The target was a GlcG/HbpS family heme-binding protein from Sodalis.

Target sequence: MWDKNASPIARYTLNDKAAIHMVADIIEAISADPATSGLAAAIVGAGGELVAFGAHHSCPPLPRLLAQRKAYTALMLRRSTRIVQEDVRSGSLDMSVLNDPRLLPMPGGEPVFINGTVVGAIGISGLTAEKDIELAHYWAAQFS

Starting minibinder sequence: MTEYEALVEAMDRTLDRLEAEGLISEDFANESDLEQLFIAVFPKADPELIRAALAEARRRQRARARARR

Predicted complex (target, then binder):
């Protein structure tokens, strides 16, 4: 029998102030280096909702959208989108079965875990694939 | 129609749509993002074939843009 008096259960998600401050720090750090100035960074919370977004003013429109999809994908699949891409190419993951148009197995997304719990994810786009992966990994690690 | 030709045609349509929506231009500098996007969209295709098809689609896009000026 459904218990209509059951208490709600709290869920961990990223602190929204911390996420906004991190995006500001990312933009500040990349503005000091011309090699990284054209990027966008997106942070999603535990439900996949966008919590923070920032981009260097020189970042074109497309990377701004891709950063958000990378973050969403890393959150939903609980793994680096580099690994998601490997799983899709190997056939161990079939994206069409998931039927979610926001999913994109494109490297540059990283989940954020705190004490073993996924609380959000970050996506970086606008640079080379290698730099997007490197920065996403670095900044995701700063939350733990 | 070859797989290559099919990829080029699909990429032409996608690039035209992205350009029409203002998301890219013929001088869009980040070729790595476009390459990775199409690798993600066509997961069964050989990445080398994707790179070749994308190079041709981008050449056509730039040629069309140049003709419009």
């Amino acid at each position: 029998m459904w218990d209509k008096n059951a208490s709600p259960i709290a869920r961990y998600t990223l602190n929204d102030k911390a996420a906004i401050h991190m995006v500001a720090d990312i933009i500040e750090a990349i503005s000091a280096d011309p090699a990284t100035s054209g990027l966008a960074a997106a942070i999603v919370g535990a439900g996949g909702e966008l919590v923070a977004f920032g981009a260097h003013h020189s970042c074109p429109p497309l990377p701004r959208l891709l950063a958000q999809r990378k973050a969403y994908t890393a959150l939903m699949l609980r793994r680096s989108t580099r690994i998601v891409q490997e799983d899709v190419r190997s056939g161990s993951l079939d994206m069409s079965v998931l039927n979610d148009p926001r999913l994109l197995p494109m490297p540059g997304g990283e989940p954020v875990f705190i004490n073993g719990t996924v609380v959000g994810a970050i996506g970086i786009s606008g640079l080379t694939a290698e730099k997007d992966i490197e920065l996403a990994h670095y900044w995701a690690a700063q939350f733990s | 129609m070859t797989e290559y030709e099919a990829l080029v045609e699909a990429m032409d349509r996608t690039l035209d749509r992205l350009e029409a929506e203002g998301l890219i231009s013929e001088d869009f500098a980040n070729e790595s993002d476009l390459e990775q996007l199409f690798i993600a969209v066509f997961p069964k295709a050989d990445p080398e074939l994707i790179r070749a098809a994308l190079a041709e689609a981008r050449r056509r896009q730039r040629a069309r843009a140049r003709a419009r000026r």

All structures and binding outcomes described here were predicted from models of the target–binder complex, and none was measured.

Trial 1 introduced I24M into a loop of the starting binder, and predicted affinity increased. I24 had packed against target L62, whereas methionine made no consistent contact with the target, and binder D33 also lost its packing against target L66. These losses did not explain the gain. The mutant became the reference, the best design so far and the basis for further mutations.

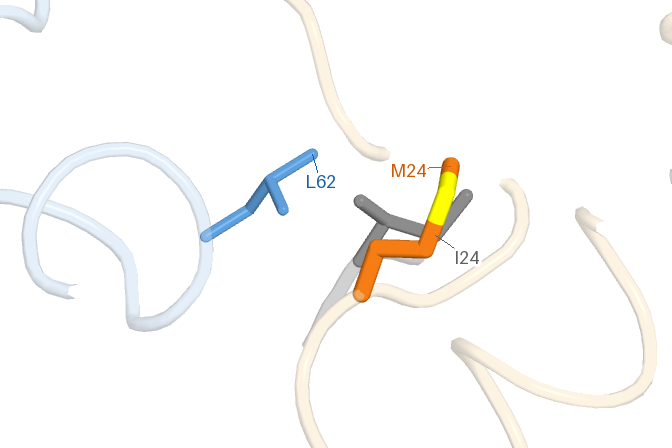
I24M beside target L62, with the old side chain in gray, the new one in orange and target residues in blue. The close-ups each come from a single predicted structure, whose polar contacts are dashed; the discussion ignores those that don't recur across predictions.

In trial 2, the loop mutation N30I caused a large predicted loss. The asparagine had hydrogen-bonded to the backbone of target G126 and L127, which an isoleucine side chain cannot do. I30 rested against target L62 instead, while binder L23 lost its backbone hydrogen bond to that residue and binder F28 left target P60 and L62. New packing by binder D33 and L34 apparently could not replace these polar anchors.

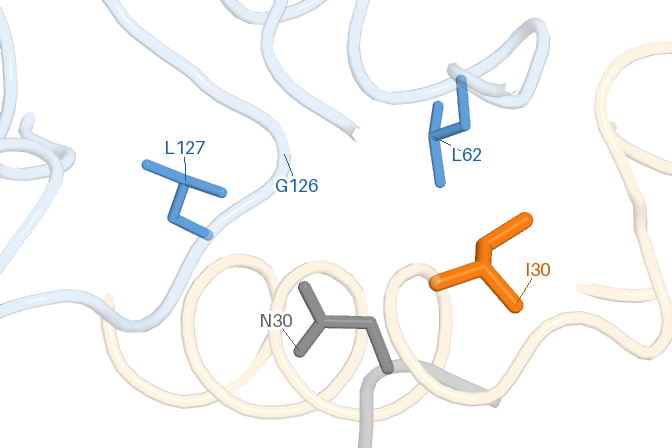
N30I with target L62, G126 and L127.

Trial 3 tested L23Y, also in a loop, and predicted affinity decreased. Tyrosine kept the leucine's packing on target P61 and its backbone hydrogen bond with target L62, and added contact with target L65. However, binder F28 came away from target P60 and P63, and binder N30 lost its bond to target L127. The substitution may have unsettled the rest of the loop.

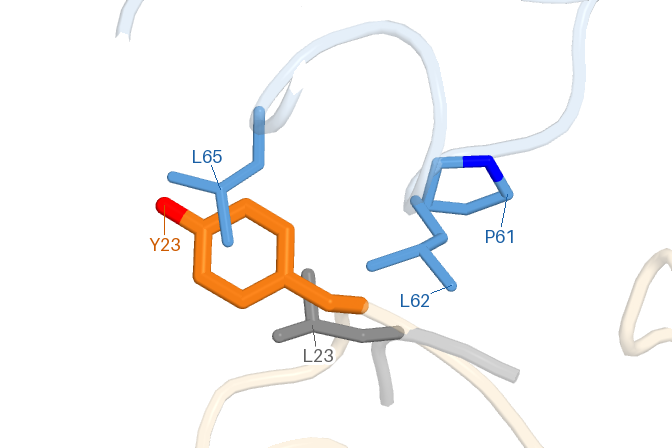
L23Y with target P61, L62 and L65.

P43F, in trial 4, gave a predicted loss. Like the loop proline it replaced, phenylalanine lay against target V88, and it also reached target M95. Binder L37 and I39 gained contacts, but the binder lost the packing of F28 on target L62, that of Q36 on target M106, and the bond from N30 to target L127. The rigid proline may have helped keep these other residues in register.

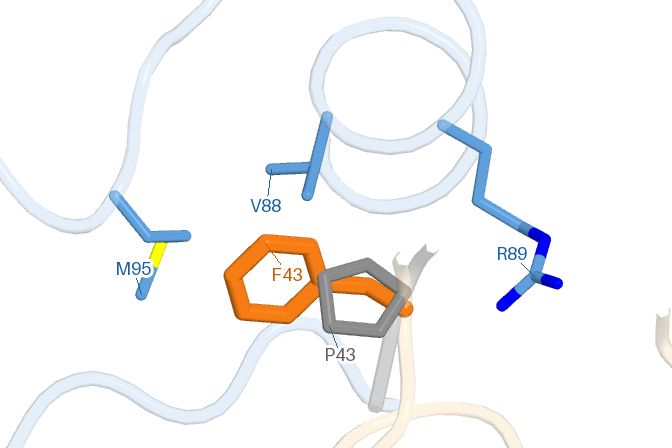
P43F with target V88, R89 and M95.

Predicted affinity decreased with L23N in trial 5. The small, polar asparagine retained neither the packing on target P61 nor the backbone bond with target L62. Binder F28 took over both and left target P60 and P63, while binder A29 gained and L18 lost contact with target L62. This exchange suggested that the binder had shifted into a less favorable position.

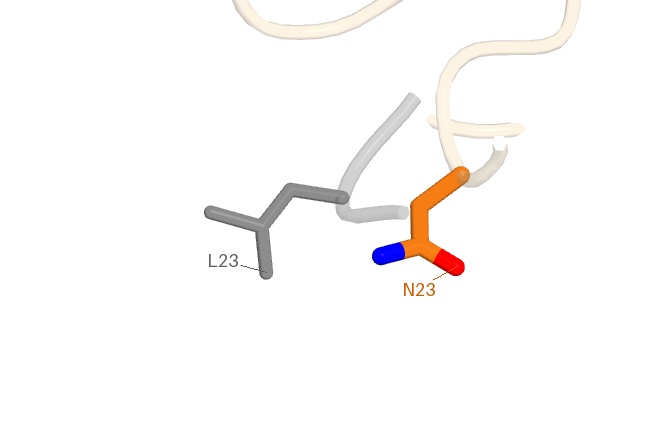
L23N, with the old binder superimposed on the new pose and no target residue near enough to be drawn.

Trial 6 placed A40Y in the binder's second helix and produced a large predicted loss. Alanine had nestled against target L104, P105 and M106. The mutant could not be placed on the target with confidence, so its contacts were uncertain, but a tyrosine ring probably needed more room than this loop offered.

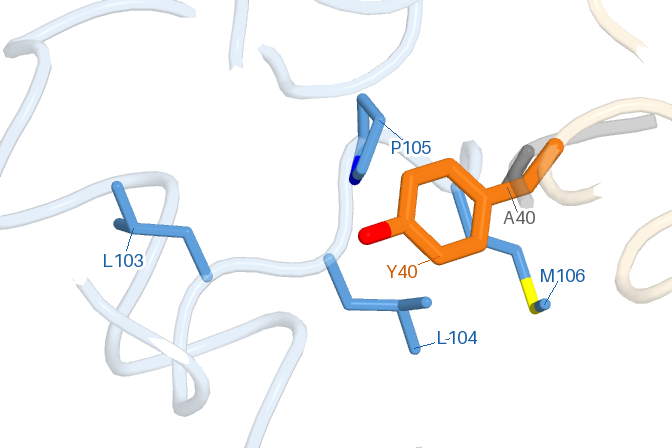
A40Y with target L103, L104, P105 and M106.

In trial 7, L37I in the same helix decreased predicted affinity. Leucine had packed on target L104, whereas isoleucine touched target L66 instead. Binder A40 also lost target L104, and binder F28 traded target L62 and P63 for P61, although binder D33 gained packing on target L66 and M106. Since the two side chains are equal in size and similarly hydrophobic, shape was the likely cause.

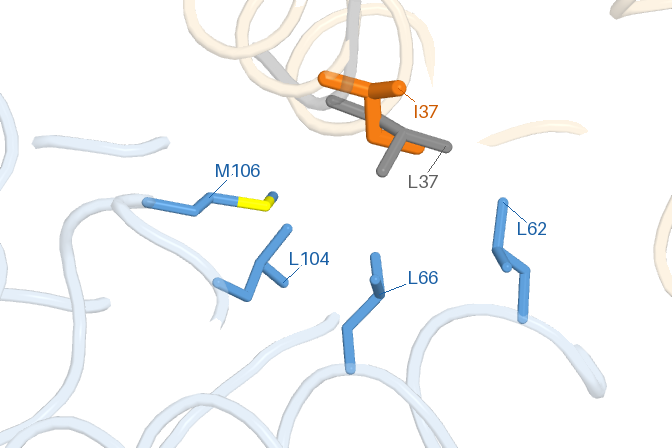
L37I with target L62, L66, L104 and M106.

A large predicted loss followed A40K in trial 8. As with tyrosine, the model gave no reliable binding arrangement. Lysine would have put a long, charged side chain where alanine's methyl group met nonpolar target L104, P105 and M106, again suggesting a shortage of space.

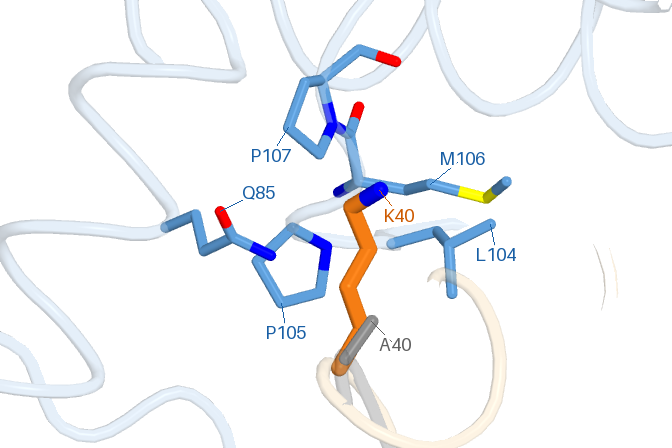
A40K, with the variant superimposed on the earlier design's pose, beside target Q85, L104, P105, M106 and P107.

With L23F in trial 9, predicted affinity decreased sharply. Phenylalanine held no lasting contact with the target, and the interface rearranged as it had with asparagine, binder F28 taking the leucine's place at target P61 and L62. Hydrophobicity alone thus seemed insufficient at position 23, where leucine's particular shape probably mattered. The contacts did not show why phenylalanine fared worse than asparagine.

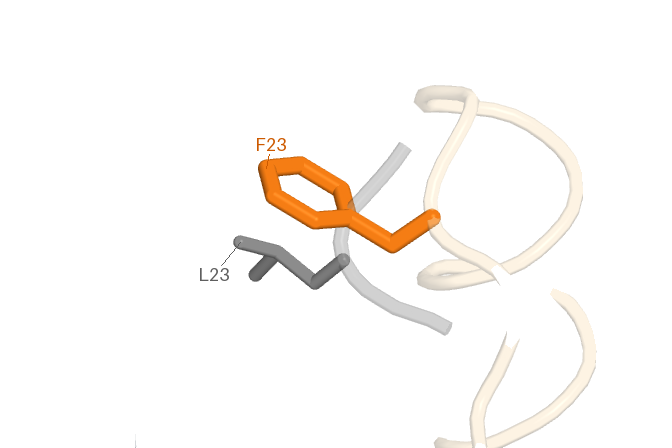
L23F, with the old binder overlaid on the new pose and no target residue close enough to appear.

Trial 10, L37F, resulted in a predicted loss. The ring preserved the leucine's contact with target L104 and extended to target L66 and M106, but binder Q36 no longer packed on M106. Together with L37I, this suggested that an exact fit counted for more here than broader contact. None of the mutations from trials 2 to 10 was kept.

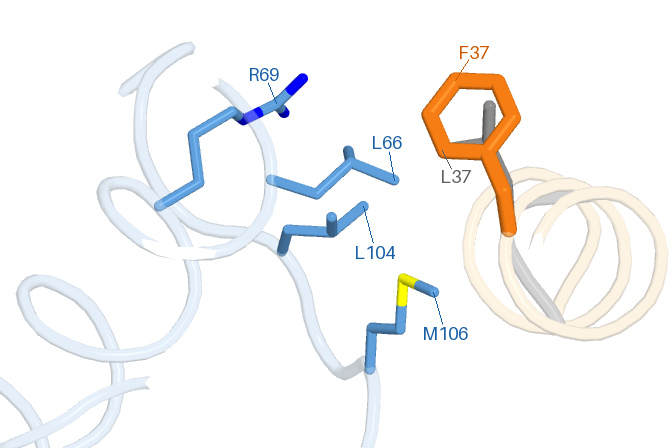
L37F with target L66, R69, L104 and M106.

In trial 11, the loop mutation F28Y increased predicted affinity. Tyrosine packed against target P60, L62 and P63 just as phenylalanine had, preserving an aromatic face of the kind that sits well on proline rings. Binder L37 gained contact with target M106. No hydrogen bond from the added hydroxyl to the target was seen, so the source of the gain remained unclear. F28Y joined I24M in the reference.

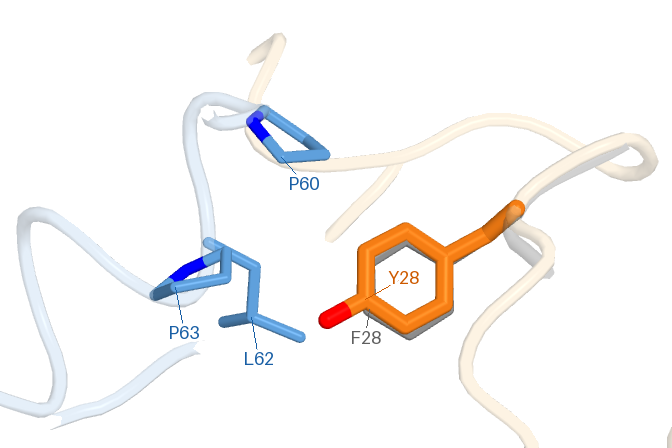
F28Y with target P60, L62 and P63.

Trial 12 made V41L in the second helix and yielded a predicted gain. Valine had no persistent contact with the target, and the longer leucine only grazed target L104. It may have extended the nonpolar surface beside binder L37 and A40, or better suited the helix, but so faint a contact left the explanation open. V41L was added to the reference.

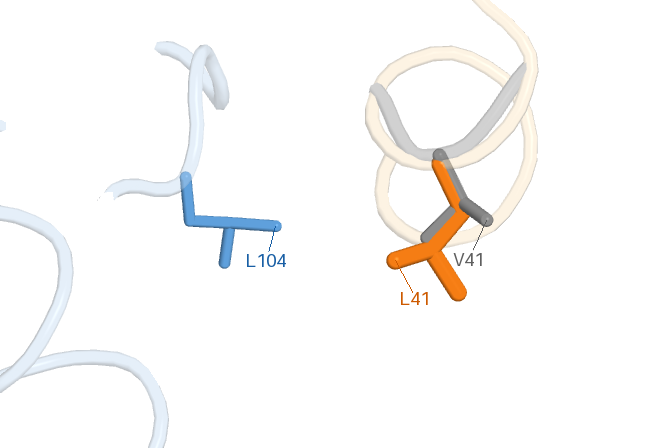
V41L with target L104.

Q36E, tested in the same helix in trial 13, left predicted affinity essentially unchanged. Glutamate maintained the glutamine's packing on target M106 and A129, reached target P107 and hydrogen-bonded to target Q85. The cost of partly burying a charge may have canceled these additions. The reference kept Q36.

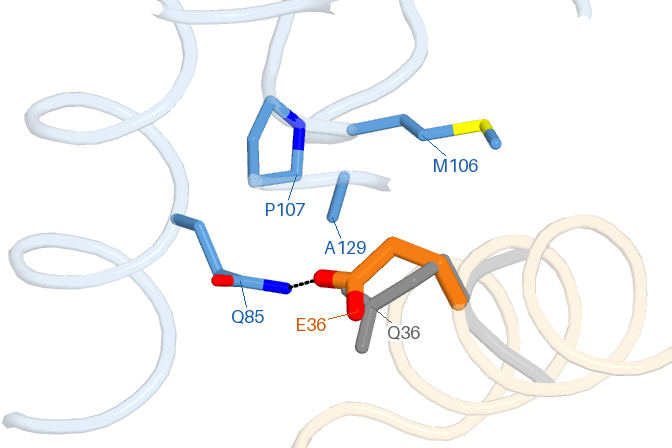
Q36E with target Q85, M106, P107 and A129.

Trial 14 lengthened another side chain of that helix with D33E, and predicted affinity held about steady. In the reference, the aspartate's only notable interaction was its proximity to the like-charged target D132. Glutamate packed on target P63, L66 and M106 and hydrogen-bonded to target S125 and the G126 backbone. It remained near D132, however, and binder L18 lost target L62, which may have offset the new contacts. The mutation was not adopted.

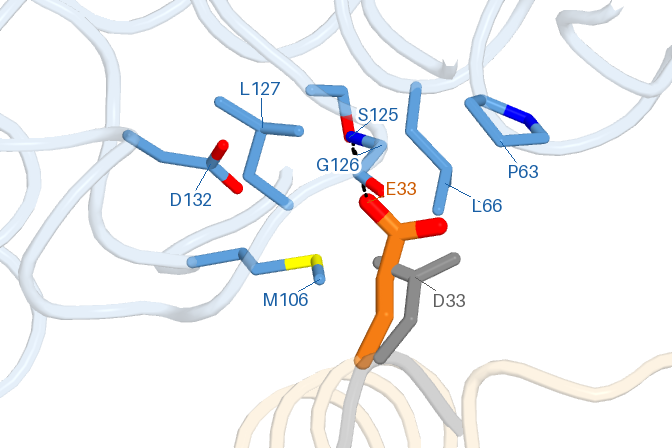
D33E with target P63, L66, M106, S125, G126, L127 and D132.

In trial 15, L18M in the binder's first helix brought no appreciable change in predicted affinity. Both side chains packed on target L62, consistent with a contact that either flexible methionine or branched leucine could supply. L18 stayed in the reference.

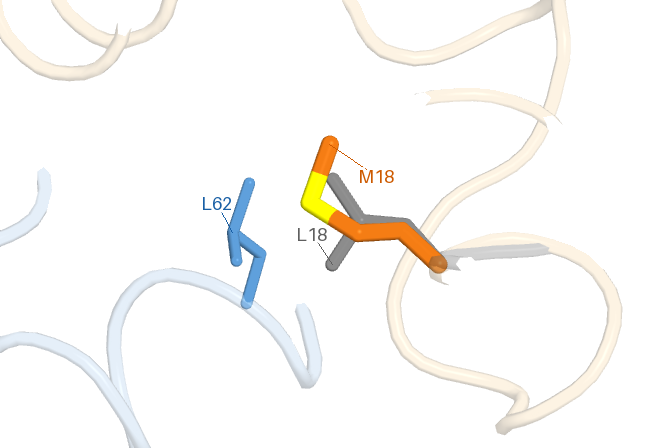
L18M with target L62.

Predicted affinity decreased steeply with N30F in trial 16. Phenylalanine gave up the hydrogen bonds to the backbone of target G126 and L127 and settled on target P60 and L62. Binder Y28 lost those same partners, and binder L23 lost its backbone bond with L62. As with N30I, a nonpolar residue appeared both to remove an anchor and to compete with its neighbors for the hydrophobic patch.

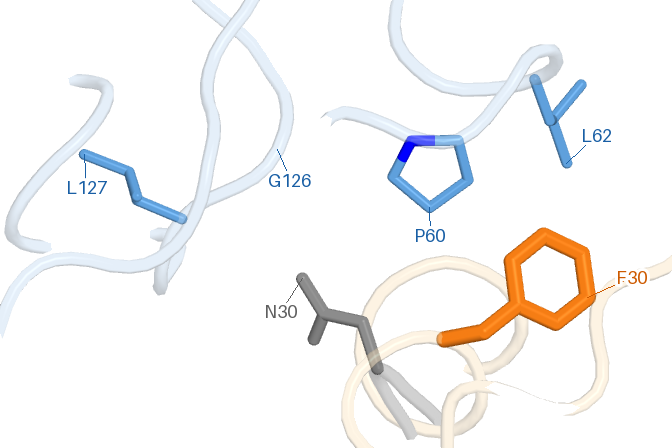
N30F with target P60, L62, G126 and L127.

Trial 17 examined A40V, which gave a predicted loss. Valine still touched target P105 and M106, but neither it nor binder L37 packed on target L104 any longer. Even this modest enlargement seemed to hold the helix away from the target loop, in keeping with the greater predicted losses from tyrosine and lysine.

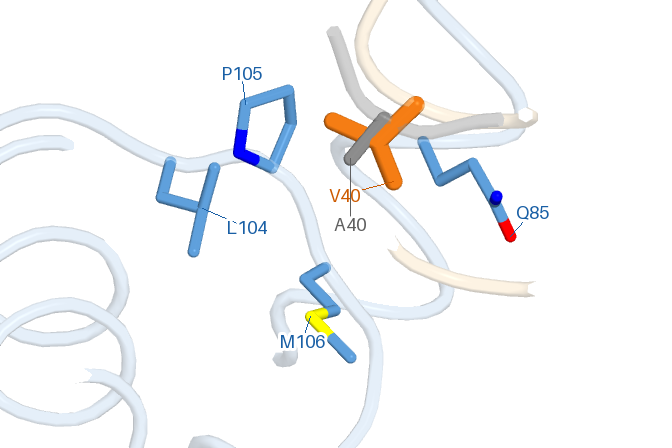
A40V with target Q85, L104, P105 and M106.

In trial 18, Y28L led to a large predicted loss. Tyrosine had covered target P60, L62 and P63, whereas leucine only brushed target P60 and P61, and binder N30 lost its bond to target L127. A broad aromatic ring was probably needed to span this surface and steady the binder loop. The mutations of trials 16 to 18 were all discarded.

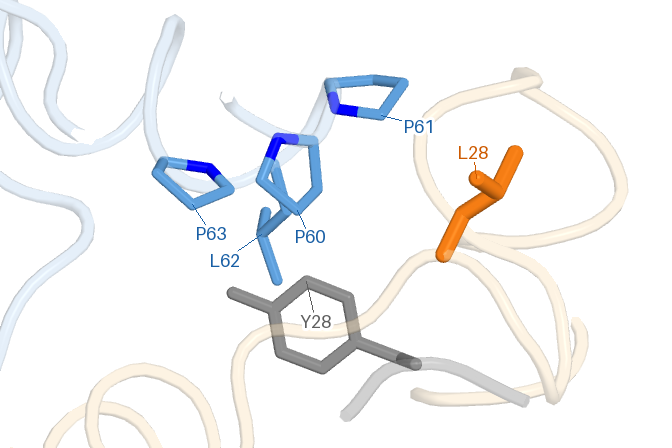
Y28L with target P60, P61, L62 and P63.

The best design overall was the reference from trial 12, carrying I24M, F28Y and V41L. It showed a large predicted gain over the starting binder, and its interface was modeled with confidence.

Final minibinder sequence: MTEYEALVEAMDRTLDRLEAEGLMSEDYANESDLEQLFIALFPKADPELIRAALAEARRRQRARARARR

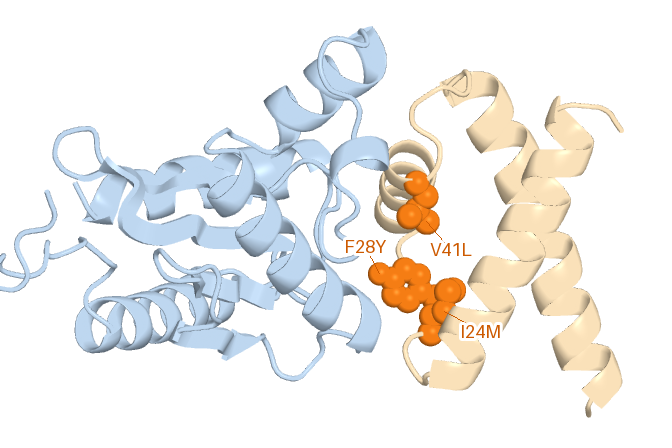
The final complex, with the target in pale blue, the binder in pale orange and the side chains that differ from the start as orange spheres.

Overall, the predictions favored a binder that fitted closely against the target's nonpolar P60–L65 and L104–M106 surfaces while anchored to the backbone of target G126 and L127. The first surface called for an aromatic residue at binder position 28, preferably tyrosine, leucine at 23, and leucine or methionine at 18. The second called for leucine at 37 and a side chain as small as alanine at 40. Asparagine at 30 supplied the polar anchor, and proline at 43 suited target V88 and R89. Methionine at 24 and leucine at 41 were favored despite little or no direct contact, while glutamate at 33 or 36 was tolerated without predicted benefit. The changes to avoid were nonpolar residues at 30, added bulk at 40, loss of the ring at 28, and substitutions at 23, 37 or 43 that gained new contacts at the expense of established ones.